# Designing a nanobody against a RelE/ParE family toxin

The target is a RelE/ParE family toxin from a type II toxin-antitoxin system of Pseudomonadota, and the sequence used here may be one domain of it.

Target sequence: MSAYHVEIAPGAERDIQEAFLWYVERNRLMADAFRAEVFDSIDRVGTSPLGKAADTLGNRSRVLHRFPYSVVYEVTENTVTILAVAHHRRLPGYWRAKTQR

The binder is a nanobody, a single antibody domain with three binding loops, CDR1 to CDR3.

Starting sequence: DVQLVESGGGVVQPGGSLRLSCVASGYISSGWSAGWYRQAPGKEREKVAHIYVLGRTNYADSAKGRFTISRDESKNTVYLQMNSLRPEDTAAYYCRARDLDSDDDYWGQGTLVTVSS

Predicted complex (target, then binder):
Amino acid sequence: MSAYHVEIAPGAERDIQEAFLWYVERNRLMADAFRAEVFDSIDRVGTSPLGKAADTLGNRSRVLHRFPYSVVYEVTENTVTILAVAHHRRLPGYWRAKTQR
Amino acid sequence: DVQLVESGGGVVQPGGSLRLSCVASGYISSGWSAGWYRQAPGKEREKVAHIYVLGRTNYADSAKGRFTISRDESKNTVYLQMNSLRPEDTAAYYCRARDLDSDDDYWGQGTLVTVSS
């Protein structure tokens, strides 16, 4: 059977859009590459979500290859929730405030 | 304020197709995501499909391969193309939009889909 349902929390969705627009204003090719790599990373997380160890809060992360961002996520039963797509210089934990439902 | 108006529901035979539309009145920016939910009598409302900002989509297992969500930003419209309809798809279908800047959620009033032989 198929692995996990992947959902993108509102905070992570906002993170992705803000980063994309920042790149669009500077270099459209980099913006397109960022979008493609983020979605590829989300797909990889959905395929093998338990490959990264969870931290003490139950969160996991995957670092993007070409960009200074990480996809932060949690796994609950058969669902992977993308909680944030955070630039490495942002404060830890800010993504929890952005993912409230 | 934003108002969502669904249309395209109706009665259709099993195996048939319907296309639902959801038109947003008011300002919609590229910072919006949208989805379709449904509720059958006596059941909880469930997600059917969602389209995220920048175009990524997600579907409930019951909808995968049969339903397609899409968006036309020039018309502020979100669609749900429903193919291969089954009696268990009978429900009221609701459009939802979320403004990512304000965290506001908006819901339409619903459109009824009945699938019967």
């Amino acid at each position: 059977m198929s692995a996990y349902h992947v959902e993108i929390a509102p905070g992570a969705e906002r993170d992705i859009q803000e980063a994309f627009l920042w790149y669009v204003e500077r270099n459209r090719l980099m913006a397109d590459a960022f979008r493609a790599e983020v979605f590829d990373s989300i797909d990889r997380v959905g395929t093998s979500p338990l490959g990264k160890a969870a931290d003490t809060l139950g969160n996991r992360s995957r670092v993007l290859h070409r960009f200074p961002y990480s996809v932060v996520y949690e796994v609950t039963e058969n669902t992977v929730t993308i909680l944030a797509v955070a630039h490495h210089r942002r404060l830890p934990g800010y993504w929890r405030a952005k993912t409230q439902r | 304020d934003v108002q969502l108006v669904e249309s395209g529901g109706g009665v259709v035979q099993p195996g048939g197709s319907l296309r639902l539309s959801c038109v947003a009145s008011g300002y919609i920016s590229s910072g919006w995501s949208a989805g379709w939910y449904r509720q059958a009598p006596g059941k909880e409302r469930e997600k059917v499909a969602h389209i995220y900002v920048l175009g990524r989509t997600n579907y409930a297992d019951s909808a995968k391969g049969r339903f397609t969500i899409s968006r036309d930003e020039s018309k502020n419209t979100v669609y749900l193309q429903m193919n291969s309809l089954r009696p268990e798809d009978t429900a009221a279908y609701y459009c939802r939009a979320r403004d990512l800047d304000s965290d506001d959620d908006y819901w339409g009033q619903g459109t009824l889909v009945t699938v019967s032989s």

The site combines a strand (target V6, E7 and I8), a helical stretch carrying P10, E13, R14, I16, Q17 and F20, and another carrying R35, F39, I42 and D43. Numbering runs sequentially along each chain, with no antibody scheme.

Nothing here has been measured: every structure and every effect on binding is a prediction. Each round makes substitutions in the binder and compares the result with the incumbent, the best design so far.

## L54F

Is L54F bad news for binding? No, good news: predicted binding rises.

In CDR2, the binder's L54 rests against target F20, R35 and F39, with a backbone hydrogen bond to R35. Phenylalanine keeps only F39 of these and reaches I8, E13 and I16. Its broad ring may cover this largely nonpolar patch well enough to offset the losses, which include the bond from binder S33 to target E13. This design becomes the incumbent.

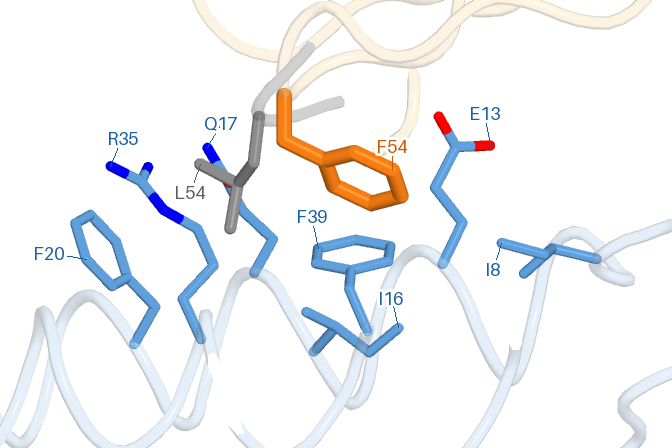
L54F among target I8, I16, F20 and F39, with the old side chain gray, the new one orange and target residues blue. Throughout, dashed lines are the polar contacts of just the one model drawn; a bond that most other predictions lack is treated as absent in the text.

## Y52L + L100R

If we introduce Y52L + L100R, does binding go down? Yes, it is predicted to drop steeply.

Binder Y52, in CDR2, lies against target I8 and E13 and hydrogen-bonds to the backbone of I8. L100, in CDR3, touches E13 and bonds through its backbone to R14. With a ring removed and a charge added, the variant has no reliable pose, and we cannot separate the two effects.

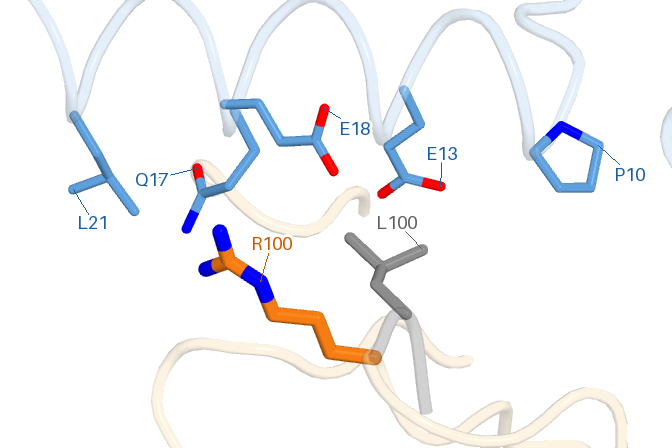
L100R, overlaid on the incumbent's pose, near target P10, E13 and Q17.

## R98Y + L100S

Is binding lost with R98Y + L100S? Yes, computed binding declines sharply.

Both positions are in CDR3, where R98 leans on target P10 and L100 on E13. The pair removes a positive charge and shrinks a nonpolar side chain near that acidic residue. Either could matter, but no dependable complex emerges to tell us.

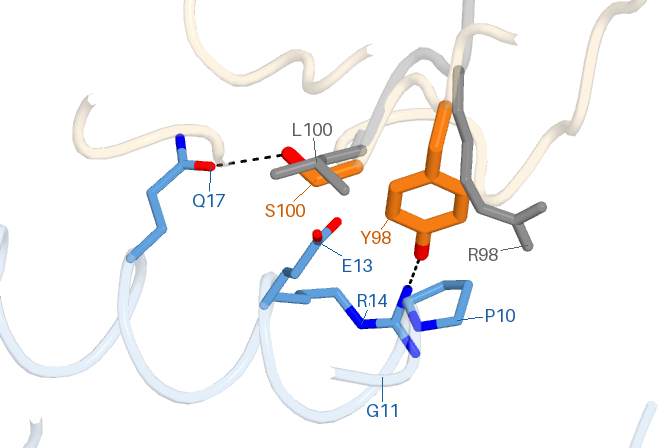
R98Y + L100S beside target P10, E13 and R14.

## Y52M

Does Y52M make the nanobody bind better? No, it is predicted to bind far worse.

This time the tyrosine changes alone, and that is enough to leave the pose uncertain. Methionine is nonpolar but flexible, and it has no hydroxyl. The space between target I8 and E13 seems to need more than a greasy side chain, perhaps a rigid ring with a polar tip.

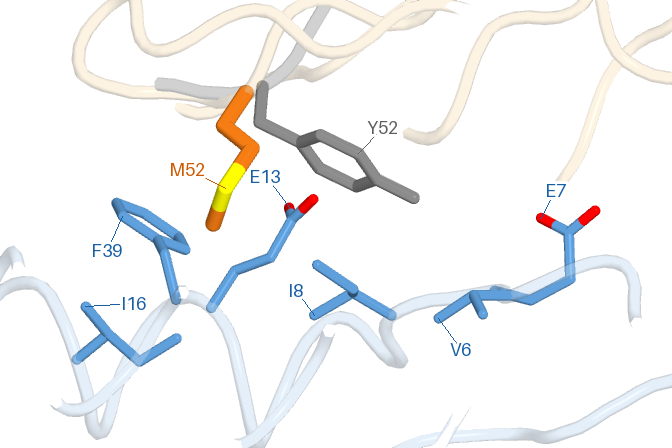
Y52M near target I8, E13 and I16.

## V53W + N58S + L100I + D103S

Does V53W + N58S + L100I + D103S spell trouble? Yes, modelled binding suffers badly.

In CDR2, W53 keeps valine's contacts with target E13 and Q17, while the shorter S58 loses asparagine's hydrogen bond to the V6 backbone. In CDR3, I100 adds a contact with Q17, and S103 reduces a salt bridge with R14 to a hydrogen bond. The weakened polar links may contribute, though the contacts hardly explain so large a fall.

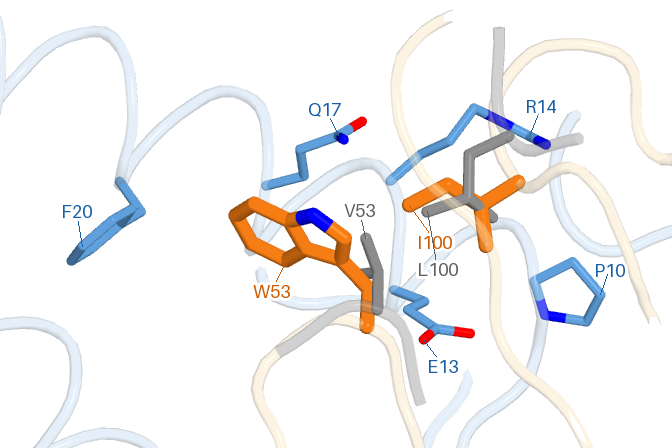
V53W and L100I with target E13, R14 and Q17.

## S30N + G31S + F54L + R56Y

Suppose we make S30N + G31S + F54L + R56Y: does binding go down? No, the prediction is that it goes up.

In CDR1, position 30 has no lasting contact before or after, while S31 gains a hydrogen bond to target Q17. The restored L54 meets I16, F20 and R35. In CDR2, R56 had touched F39 and formed a salt bridge with D43; tyrosine spreads over I8, F39, I42 and D43 and hydrogen-bonds to D43. That plausibly suits a nonpolar patch with an acidic rim.

Elsewhere, binder S33 regains its bond to E13, R98 engages E13 and the I8 backbone, and V53 leaves Q17. The four substitutions share the credit, and all pass into the new incumbent.

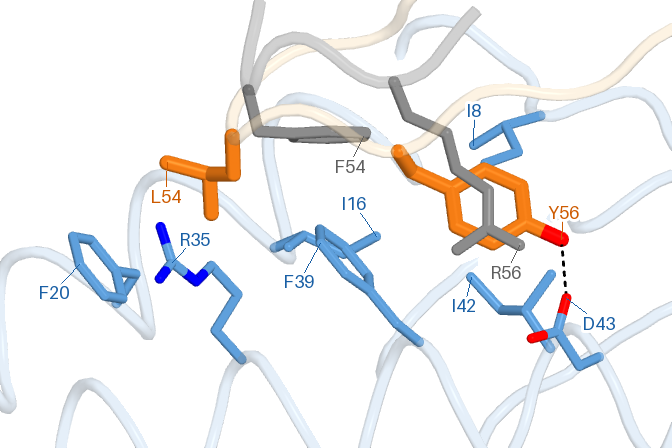
F54L and R56Y against target I8, I16, F20, F39, I42 and D43.

## S33G + L100H

Do we lose binding with S33G + L100H? Yes, predicted binding declines.

Glycine in CDR1 has no side chain to continue serine's hydrogen bond to target E13. H100 keeps the backbone bond to R14 but gives up leucine's packing against P10 and E13. Both changes loosen the hold on E13, which may outweigh binder V53's new contacts with I16 and Q17.

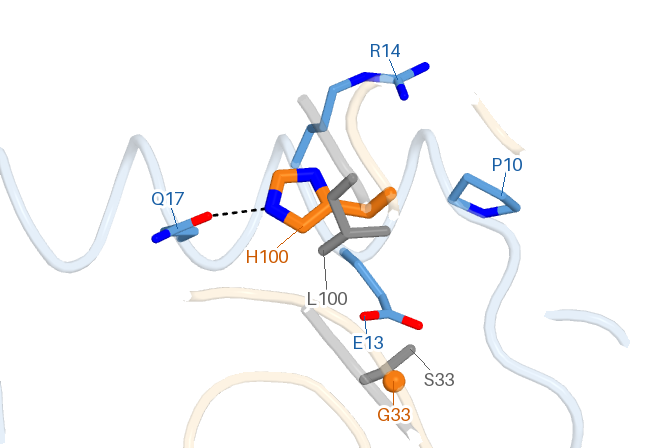
S33G + L100H near target P10, E13 and R14.

## L54I + D103Q

Does L54I + D103Q improve binding? No, the variant is expected to bind worse.

Isoleucine retains leucine's partners and adds target F39. Neutral Q103, however, only grazes R14, where aspartate made a salt bridge, and binder L100 loses its backbone bond to the same arginine. Letting go of R14 is a plausible cause, though the branched isoleucine could also contribute.

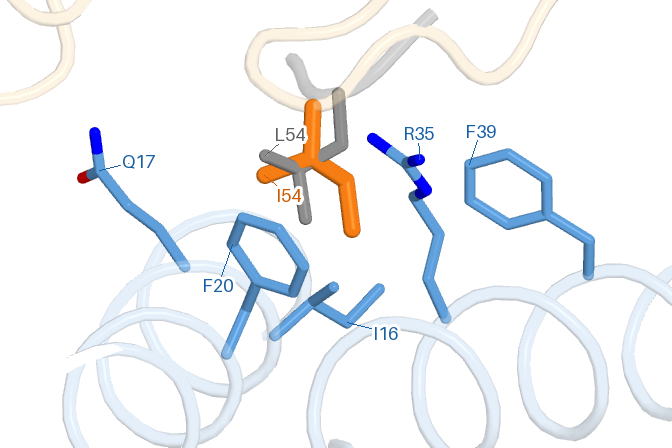
L54I among target I16, F20, R35 and F39.

## N58Q + L100R

Is N58Q + L100R bad news? Yes, binding suffers in the prediction.

The longer Q58 touches target V6 but no longer bonds to its backbone. R100 leaves P10, lies along E13, R14 and Q17, and hydrogen-bonds to Q17. Binder S31 loses its own bond to Q17, and L54 loses I16 as V53 picks up I16 and Q17. The new contacts apparently fail to repay those they replace.

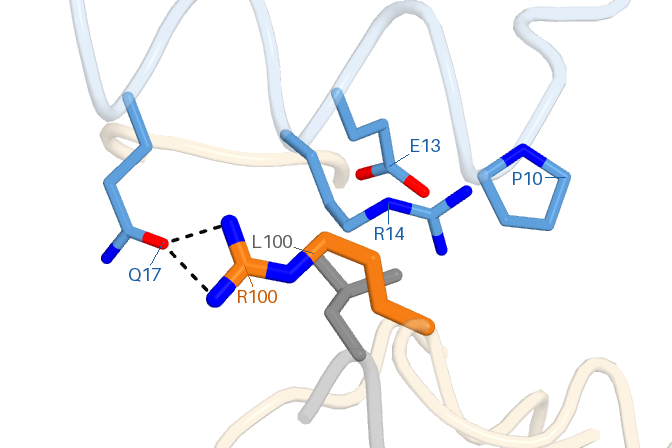
L100R alongside target E13, R14 and Q17.

## Y52S

If we introduce Y52S, does binding fall? Yes, computed binding drops a long way.

In this incumbent, Y52 packs against target I8 and E13. Serine offers a hydroxyl on a much shorter side chain, and no credible pose remains. Taken with the methionine result, this suggests that the ring's size and shape matter.

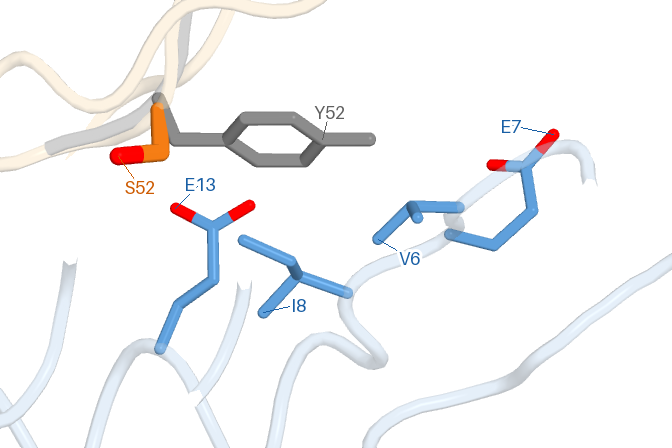
Y52S near target E7, I8 and E13.

## L100T

Is binding lost with L100T? No, it is predicted to be roughly preserved.

Threonine gives up target P10 but keeps the contact with E13 and the backbone bond to R14. Leucine's reach to P10 therefore looks dispensable here, and a backbone bond asks for no particular side chain. With no clear gain, the incumbent keeps L100.

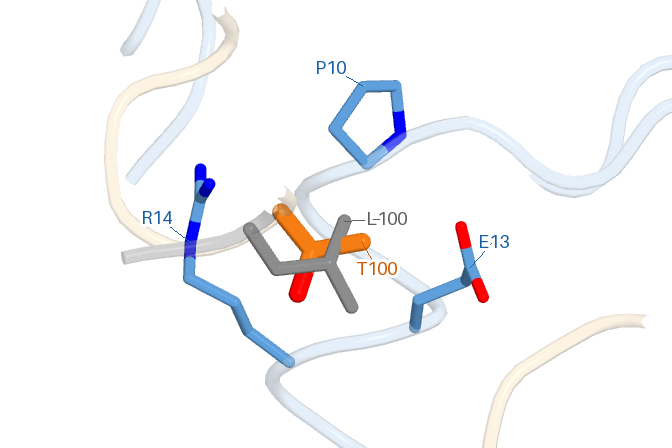
L100T beside target P10, E13 and R14.

## S31Q + L54M

Does S31Q + L54M tighten binding? No, modelled binding is far worse.

Q31 still hydrogen-bonds to target Q17. M54 keeps F20 but exchanges I16 and R35 for Q17 and F39. Binder S33 loses its bond to E13, while framework K47 gains a contact with target H5. Two longer, more flexible side chains may seat the loops less well, but these modest changes leave the size of the drop unexplained.

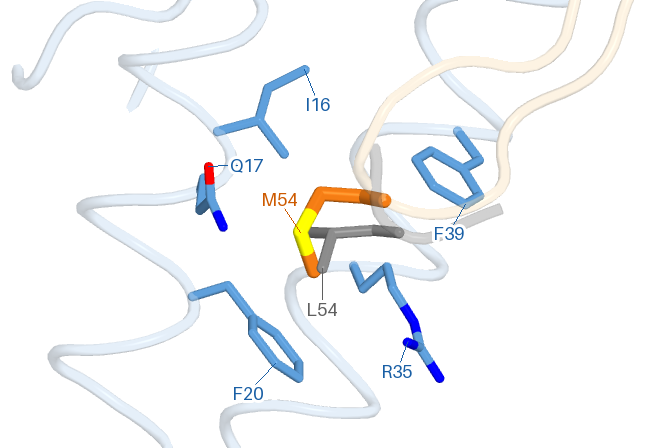
L54M among target I16, Q17, F20 and F39.

## W32R + V53I + G55D + R98E

Is W32R + V53I + G55D + R98E bad for binding? No, it is neutral news: predicted binding is about the same.

Position 32 has no persistent target contact either way, and position 55 goes from brushing target F39 to brushing R35. I53 adds packing on Q17, while binder L54 loses I16. The charge reversal at 98 removes the links to I8, P10 and E13. Either those links are worth little or another substitution compensates. The incumbent stays.

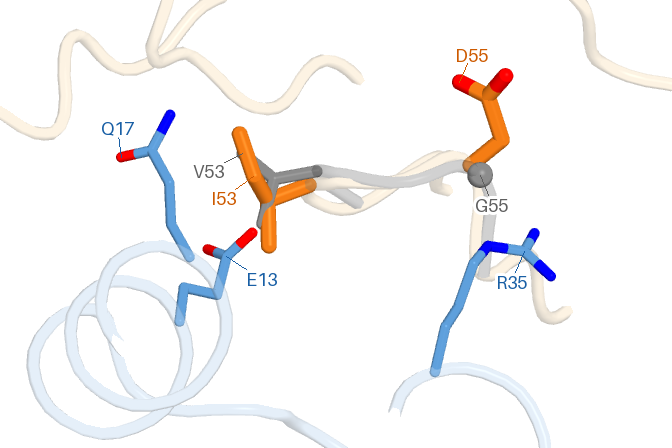
V53I and G55D with target E13, Q17 and R35.

## L54E + Y56A

If we make L54E + Y56A, does binding go down? Yes, it is expected to plunge.

Glutamate puts a charge where leucine met target I16 and F20, and alanine removes the ring that covered I8, F39 and I42. No trustworthy pose results, probably because the pair strips CDR2 of much of its nonpolar surface.

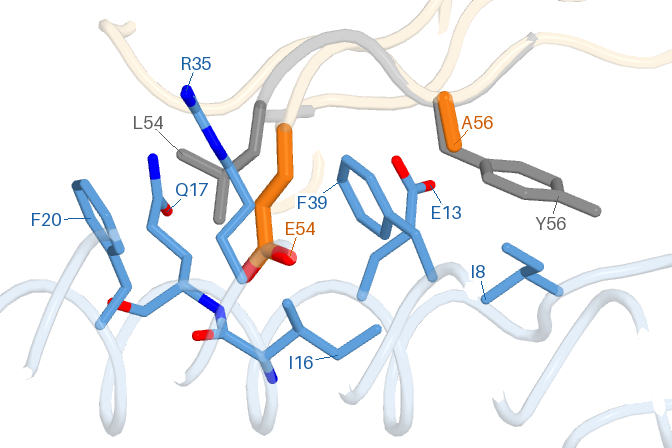
L54E + Y56A, overlaid on the incumbent's pose, near target I8, I16, F20 and F39.

## S31G + L54I + Y56K + L100T

Is binding lost with S31G + L54I + Y56K + L100T? Yes, predicted binding declines heavily.

The binder shifts on the target. G31 loses the hydrogen bond to Q17, I54 moves to I16, V38 and F39, and T100 scarcely reaches E13 and R14. K56 forms a salt bridge with D43 but loses I8. Binder K47 and R98 lose their salt bridges to E7 and E13, and R98 its bond to I8. One new charge pair seems poor compensation for such widespread disruption.

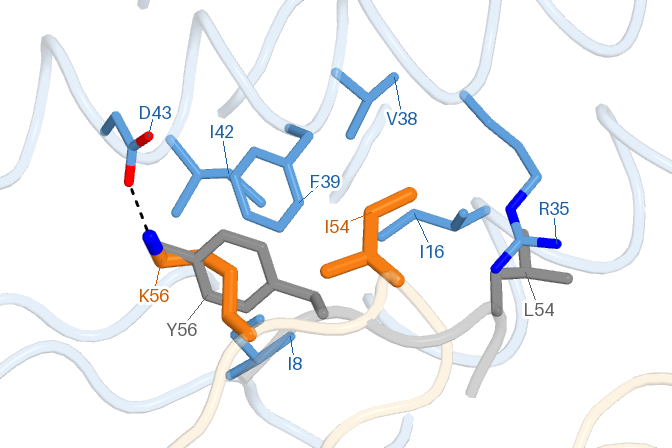
L54I and Y56K with target I16, V38, F39, I42 and D43.

## S31Q + Y52E + Y56V + D103Y

Does S31Q + Y52E + Y56V + D103Y help the binder hold on? No, it is computed to bind far worse.

Both CDR2 tyrosines go, one replaced by an acid where the ring met target E13. The aspartate paired with R14 goes too, and Q17's partner at 31 lengthens. No convincing pose is found. Losing Y52 might suffice, judging by the single substitutions there.

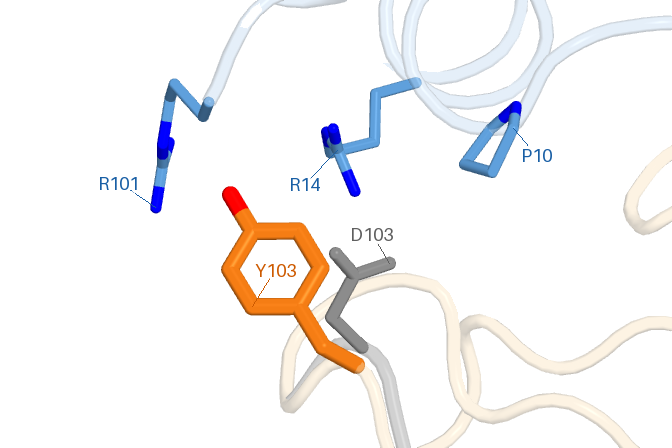
D103Y, overlaid on the incumbent's pose, near target P10, R14 and R101.

## S33N + Y52S + Y56H + N58G

Is S33N + Y52S + Y56H + N58G bad news for binding? Yes, predicted binding suffers severely.

The set alters a hydrogen-bond partner of target E13, shrinks both rings that touch I8, and removes the side chain bonded to V6. The pose is unresolved. Since Y52S does comparable damage alone, we learn little about the other three.

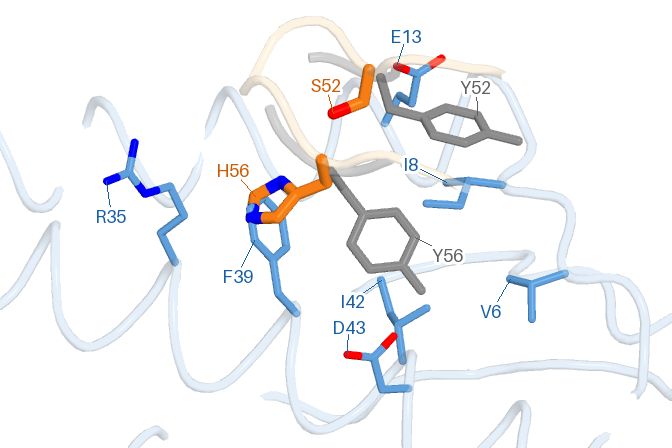
Y52S and Y56H, overlaid on the incumbent's pose, near target I8, E13, F39 and D43.

## S33D + V53I

If we introduce S33D + V53I, does binding go down? No, modelled binding goes up.

I53 keeps the packing and backbone bond to target E13, and with its extra carbon it also meets Q17. D33 trades serine's hydrogen bond for packing against E13, bringing two negative charges close together. That should be unfavorable, so the contacts do not fully explain the gain. Added packing may be responsible, but neither substitution is tested alone. Both enter the incumbent.

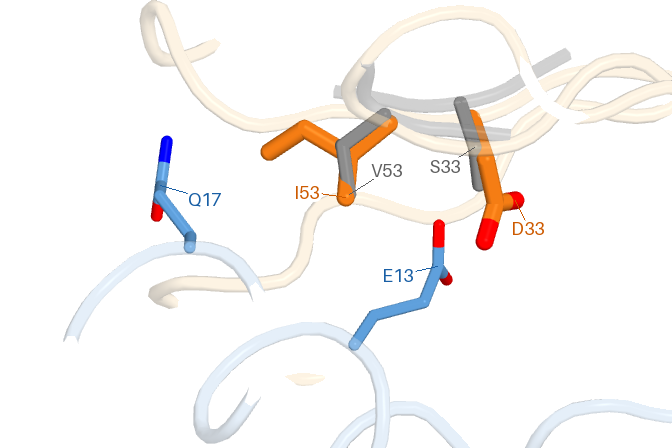
S33D + V53I beside target E13 and Q17.

## L54Q + Y56N

Do we lose binding with L54Q + Y56N? Yes, the predicted decline is large.

L54 now touches target I16, F20, R35 and F39, while Y56 covers I8, F39, I42 and D43. With polar amides at both positions, the binder has no well-defined pose. Amides can hydrogen-bond, but they probably make a poor cover for this mostly nonpolar surface.

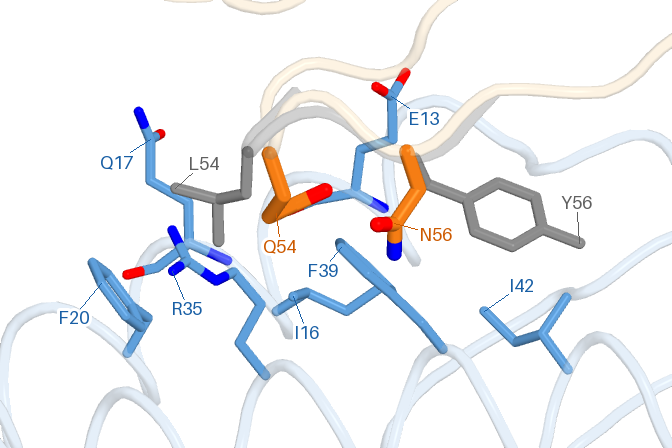
L54Q + Y56N, overlaid on the incumbent's pose, near target I16, F20, F39 and I42.

## The design with S30N + G31S + S33D + V53I + R56Y

The best design overall carries these five substitutions, with position 54 back at leucine. It is predicted to bind far better than the starting design, and its interface is modelled with confidence.

Final sequence: DVQLVESGGGVVQPGGSLRLSCVASGYISNSWDAGWYRQAPGKEREKVAHIYILGYTNYADSAKGRFTISRDESKNTVYLQMNSLRPEDTAAYYCRARDLDSDDDYWGQGTLVTVSS

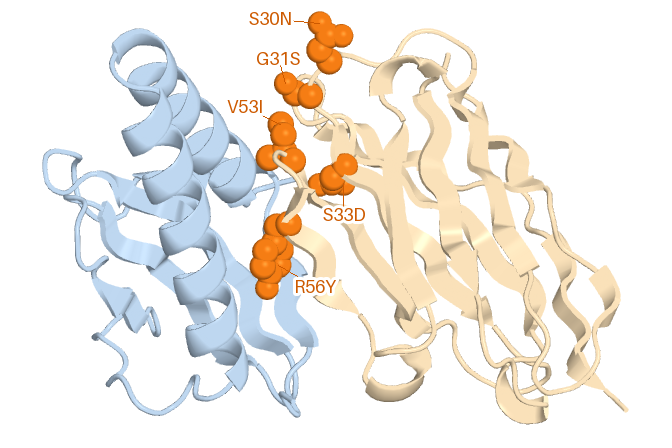
The final complex, with the target pale blue, the binder pale orange and the side chains that differ from the start as orange spheres.

So what does this target want? The predictions favor an interface built on CDR2. Binder Y52, against target I8 and E13, has the clearest support, since replacing it alone with methionine or serine is very costly. They also favor tyrosine at 56, covering the patch around target F39 and bonding to D43, although it is never changed alone. Position 54 suits a nonpolar side chain: phenylalanine improves the starting design, and leucine accompanies Y56 in the best one.

Around that core, the favored binder has S31 and I53 meeting target Q17, N58 bonding to the V6 backbone, K47 pairing with E7 and D103 with R14. K47 is never varied, and the others are tested only in combinations. D33 is favored together with I53, despite its charge. Position 100 accepts leucine or threonine, and R98 can be lost in at least one combination without clear cost.

The predictions argue against replacing Y52, against making 54 and 56 both small or polar, and, more tentatively, against giving up the polar links to target V6 and R14.